The binder covers a surface of peptidyl-prolyl cis-trans isomerase where a short helical stretch of proline and phenylalanine lies beside a strand phenylalanine, bordered by loops that carry glycine, proline and charged residues. All structures and binding effects described here are predicted by computer, and none has been measured in a laboratory.

Target sequence: MYKLAAAFALLASPALATGLQIEIEGEGANGTVTVDLFDDLAPKHVEQISTLAAEGKYDGVVFHRVIDGFMAQTGDVEHGRLGSDLRRAGTGGSDRPDLPAEFSDFNYDRGVVGMARAQDPNSANSQFFIMFAPGPFLNGQYTVVGQVTDGMDIVDAIKRGDGPNGAVIGQPDVMKKVTVTE

Starting design, a 91-residue minibinder: MNITDEELRKVFRKADPKASDEDIEEMVEFIQKYIKAIEEDPNPKLYKPNDAQPEFLVAIYTYALLVKDYGVDQESALEALKEVYKILLSR

At the start, the binder relies mainly on two helices. In helix 4, Ile60 rests against target Phe70 and Phe137, while Tyr63 lies on target Pro136 and Phe137 and hydrogen-bonds to the backbone of Pro134. Further along, Ala64 faces target Gly69, and Lys68 forms a salt bridge with target Asp68. From helix 5, Gln74, Leu78 and Leu81 together cover target Pro134, Pro136 and Phe137. The binder's loop residue Asp41 touches target Pro164. Each mutant is made from and compared with the baseline, meaning the best design so far.

The first mutant combines I60M and Y63F in helix 4, and predicted binding is greatly reduced. The original side chains share target Phe137, but the mutant cannot be placed on the target with confidence, so its contacts are unknown. Methionine is more flexible than isoleucine, and phenylalanine lacks the hydroxyl that can bond to target Pro134. Either replacement could be responsible, and neither is kept.

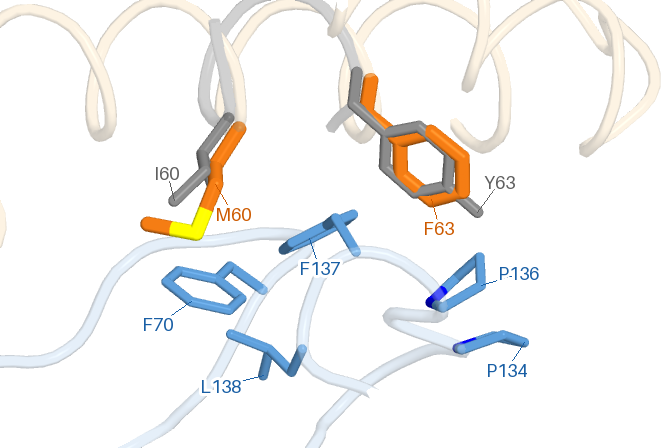
I60M and Y63F near target Phe70, Pro134, Pro136 and Phe137, with old side chains in gray, new ones in orange and target residues in blue. Only one of the repeated predictions is pictured each time, with dashes for its possible hydrogen bonds; the text counts only contacts that most of the models share.

Pairing L57Y with K68H, also in helix 4, gives a much poorer predicted binder. In the baseline, Leu57 only grazes target Arg65 and Asn165, and Lys68 pairs with target Asp68, though it also lies near the positive charge of target Arg160. No reliable complex emerges for the mutant. The short, mostly neutral histidine probably cannot sustain the salt bridge, and tyrosine may be too bulky, but the effects cannot be separated. The baseline stays.

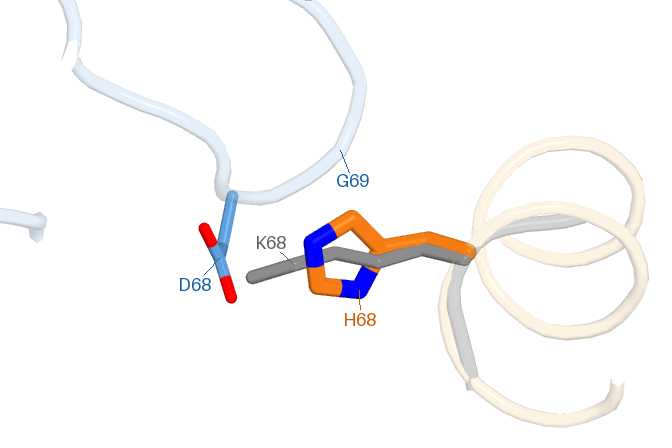
K68H beside target Asp68 and Gly69, with the mutant laid onto the earlier design's pose.

With I60N alone, the predicted effect is strongly negative. Asparagine is similar in size to isoleucine, but it would put a polar amide against the rings of target Phe70 and Phe137. The mutant has no dependable docked structure, so the likely cause, poor hydrophobic packing, is inferred from the old contacts. Ile60 is retained.

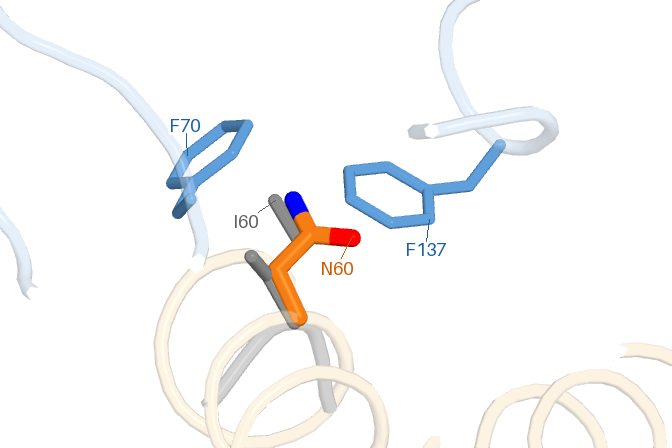
I60N beside target Phe70 and Phe137, with the mutant superimposed on the earlier design's pose.

The helix 4 replacement A64V ranks far higher than the baseline. Alanine and valine both rest on target Gly69, so no new partner accounts for the gain. Glycine has no side chain and leaves its backbone exposed, and valine's extra methyl groups plausibly fill the space above it more snugly. This mutant becomes the baseline.

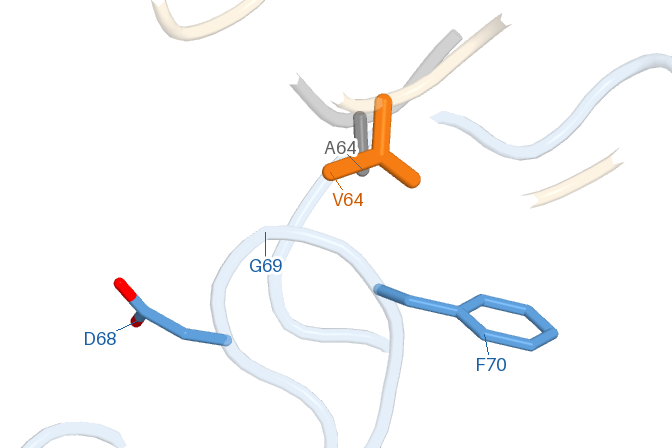
A64V with target Asp68, Gly69 and Phe70.

Next come Y34Q in helix 2 and D51M in the loop before helix 4, and predicted binding is improved. Tyr34 leans on target Pro164, whereas Gln34 has no lasting contact. Asp51 only brushes target Arg117, Gln119 and Tyr142, but Met51 settles among target Phe70, Phe129, Leu138 and Tyr142, with a backbone hydrogen bond to Arg65. Elsewhere, binder Asn50 gains contact with target Tyr142, and binder Lys68 with target Gly69. Filling a hydrophobic pocket with methionine looks like the main benefit, although this mutant does not isolate it. Both replacements join A64V in the baseline.

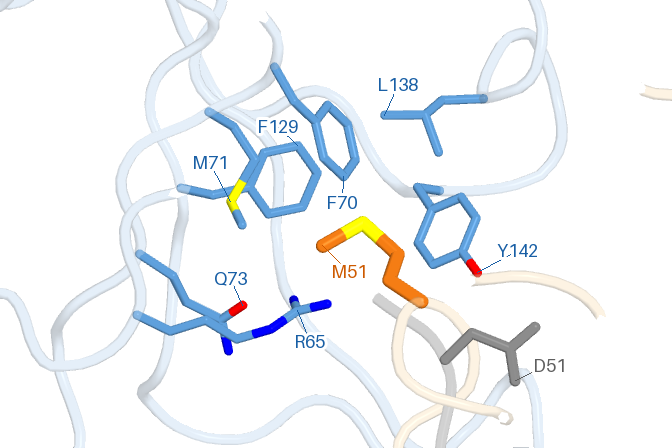
D51M with target Arg65, Phe70, Phe129, Leu138 and Tyr142.

K68T, in helix 4, is predicted to diminish binding. Lysine reaches target Asp68 for its salt bridge and lies against Gly69, while the short, neutral threonine hardly reaches Gly69. The binder also shifts: its Tyr47 moves from target Asn165 to Thr91, and its Asn50 loses both a backbone hydrogen bond with target Arg117 and contact with Tyr142. The charge pair may therefore help hold the whole binder in position. Lys68 stays.

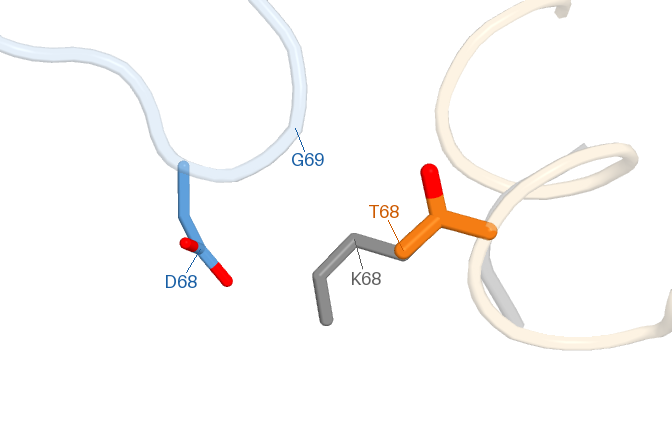
K68T with target Asp68 and Gly69.

A mutant carrying L46Y in helix 3 and V64K in helix 4 ranks lower. Leu46 makes a backbone hydrogen bond to target Asn165, whereas Tyr46 rests on target Ala167 instead. Lys64 still covers target Gly69 and adds a hydrogen bond to the backbone of target Asp68, but binder Lys68 loses its own contact with Gly69. The new bond apparently does not make up for the losses. The cost could come from either replacement, and both are dropped.

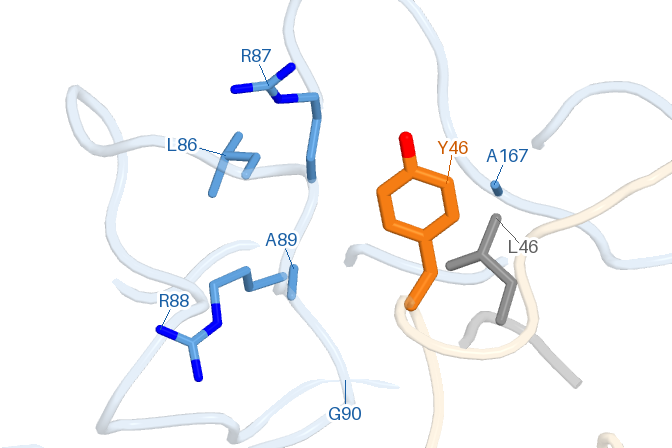
L46Y near target Arg87, Arg88, Gly90 and Ala167, with the old binder laid onto the new pose.

Predicted binding is sharply reduced by L57K in helix 4. Leucine and lysine both touch target Asn165, and the changes appear nearby: binder Tyr47 leaves Asn165, and binder Met51 loses its backbone hydrogen bond to target Arg65. One possible reading is that a positive charge close to Arg65 unsettles the neighboring binder loop. The baseline keeps Leu57.

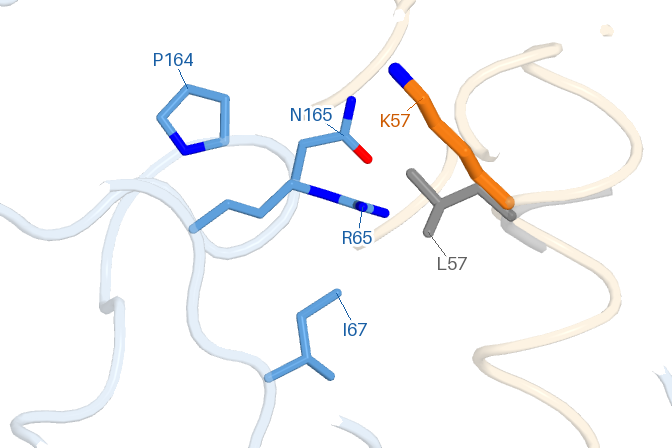
L57K with target Arg65, Ile67, Pro164 and Asn165.

I60F makes a far poorer predicted binder. Isoleucine fits against target Phe70 and Phe137, but the phenylalanine mutant finds no convincing placement. Its larger, rigid ring may crowd these target residues. Taken with the asparagine mutant and the pair containing methionine, this suggests that the site needs isoleucine's compact, branched shape as well as its hydrophobicity. The replacement is not kept.

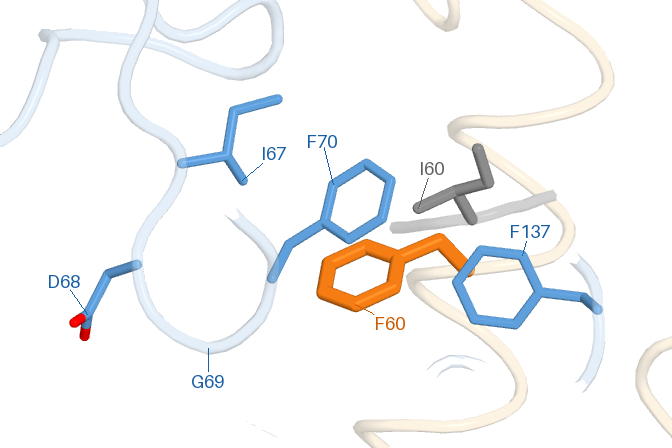
I60F with target Ile67, Gly69, Phe70 and Phe137.

For the loop replacement M51K, the predicted effect is negative. Methionine occupies the pocket of target Phe70, Phe129, Leu138 and Tyr142 and bonds through its backbone to Arg65, whereas lysine holds no stable contact. The binder moves, bringing its Leu46 against target Arg65 and its Gln53 against target Gln119. Meanwhile, binder Tyr47 loses target Asn165, and binder Asn50 loses its bond to target Arg117 and its packing with Tyr142. Lysine is about as long as methionine, so the cost of burying its charge is the likely problem. Met51 remains.

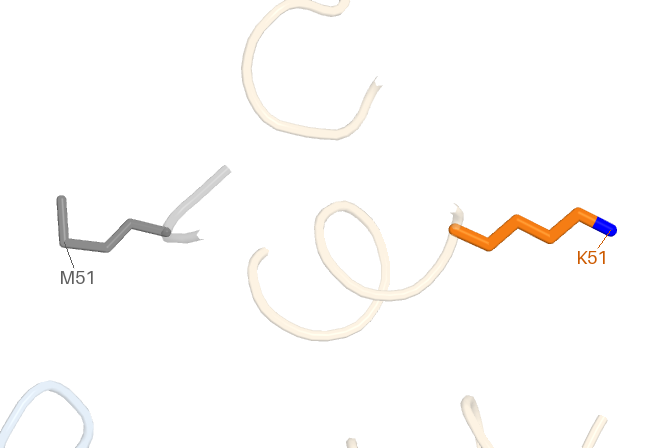
M51K with the old binder laid onto the new pose and no target residue close enough to be drawn.

Y63V, back in helix 4, ranks far below the baseline. The tyrosine ring lies across target Pro136 and Phe137, and the valine mutant yields no trustworthy complex. Aromatic rings pack well against both proline and phenylalanine, and valine is probably too short to span them. Tyr63 is retained.

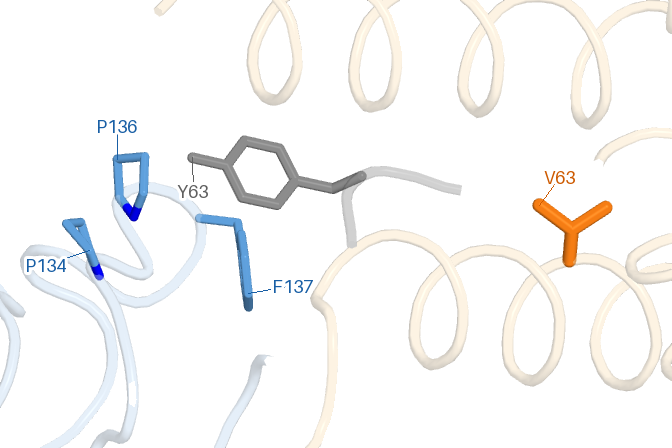
Y63V beside target Pro134, Pro136 and Phe137, with the mutant laid onto the earlier design's pose.

Together, Q53Y in the loop and Y63Q in helix 4 are predicted to diminish binding greatly. Gln53 makes only a glancing contact with target Gln119, while Tyr63 covers target Pro136 and Phe137. The mutant's position is too uncertain to assign contacts. Loss of the ring at position 63 would agree with the Y63V result, though Q53Y may contribute too. Neither is carried forward.

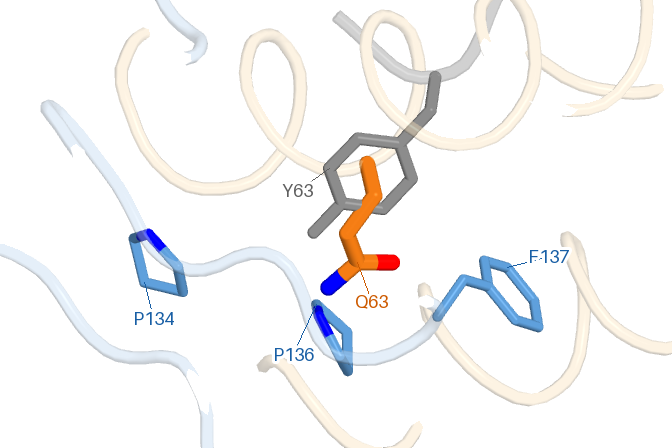
Y63Q with target Pro134, Pro136 and Phe137.

With Y61E in helix 4, predicted binding is reduced. Tyrosine hydrogen-bonds to the backbone of target Pro164, and glutamate touches that proline without making the bond. Binder Lys68 also loses contact with target Gly69. A carboxylate cannot donate a hydrogen bond to a backbone carbonyl as a hydroxyl can, which may explain the drop. The baseline keeps Tyr61.

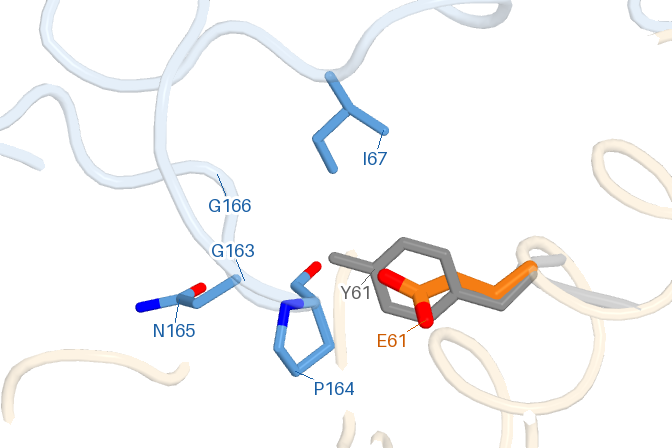
Y61E with target Ile67, Gly163, Pro164 and Asn165.

The charge reversal K45E, in helix 3, is predicted to boost binding. Lysine just skims target Thr91, and glutamate is only loosely in touch with target Arg88 and Thr91, so direct contacts do not explain the gain. Longer-range attraction to Arg88, in place of repulsion, is a reasonable guess. Glu45 enters the baseline.

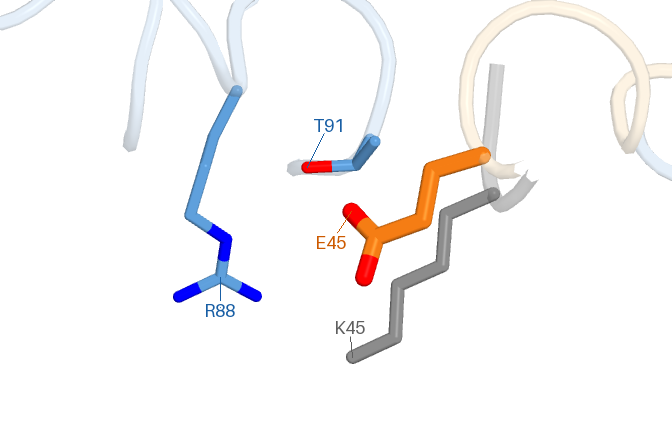
K45E with target Arg88 and Thr91.

The loop mutant M51E is a poorer predicted binder than this updated baseline. Glutamate forms a salt bridge with target Arg65 and a backbone hydrogen bond with Arg117. It gives up methionine's backbone bond to Arg65 and its packing against target Phe129, Leu138 and Tyr142. Binder Leu46 also lets go of target Asn165, and binder Asn50 no longer rests on target Tyr142. The new polar contacts seem to be worth less than a filled hydrophobic pocket, and Met51 stays.

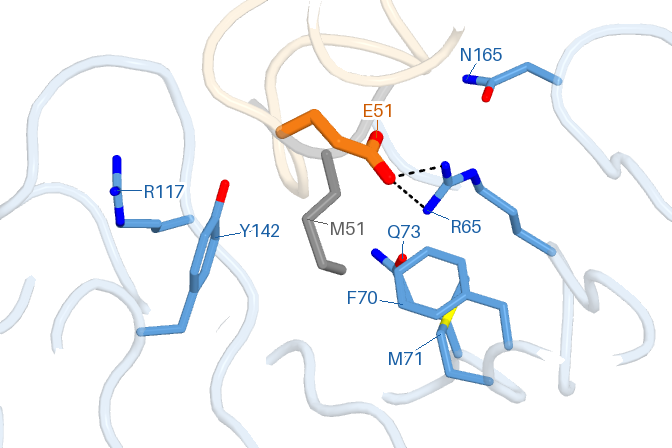
M51E with target Arg65, Phe70, Arg117, Tyr142 and Asn165.

The best design overall carries Y34Q, K45E, D51M and A64V. It ranks far higher than the start, and its interface is predicted with confidence.

Final sequence: MNITDEELRKVFRKADPKASDEDIEEMVEFIQKQIKAIEEDPNPELYKPNMAQPEFLVAIYTYVLLVKDYGVDQESALEALKEVYKILLSR

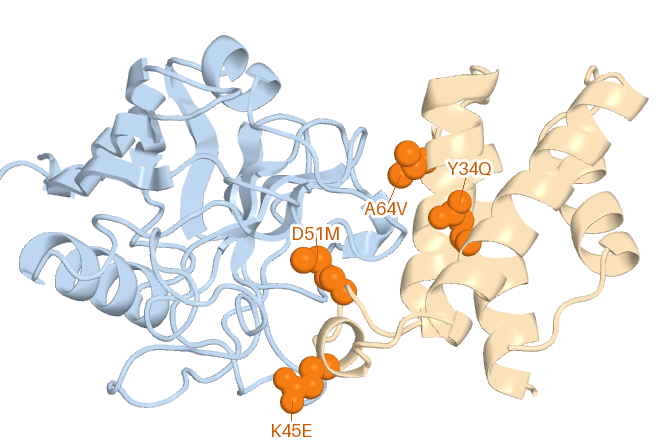
The whole final complex, with the target in pale blue, the binder in pale orange and the side chains from Y34Q, K45E, D51M and A64V as orange spheres.

Against this target, the predictions favor closely fitted hydrophobic side chains along binder helix 4. These are isoleucine at 60 against target Phe70 and Phe137, tyrosine at 63 across target Pro136 and Phe137, and valine at 64 over target Gly69. In the preceding loop, they favor methionine at 51, reaching toward target Phe129, Leu138 and Tyr142. Binder Phe56, Leu78 and Leu81 extend this hydrophobic surface, and binder Asn50 hydrogen-bonds to target Arg117 and Tyr142, although no mutant tests those positions.

Around that center, the preferred binder has lysine at 68 to pair with target Asp68, tyrosine at 61 to bond to the backbone of target Pro164, leucine at 57 beside target Asn165, and glutamate at 45 near target Arg88. The predictions argue against a polar or bulkier residue at 60, loss of the ring at 63, a positive charge at 57, and a charge of either sign at 51, even one that gains a salt bridge.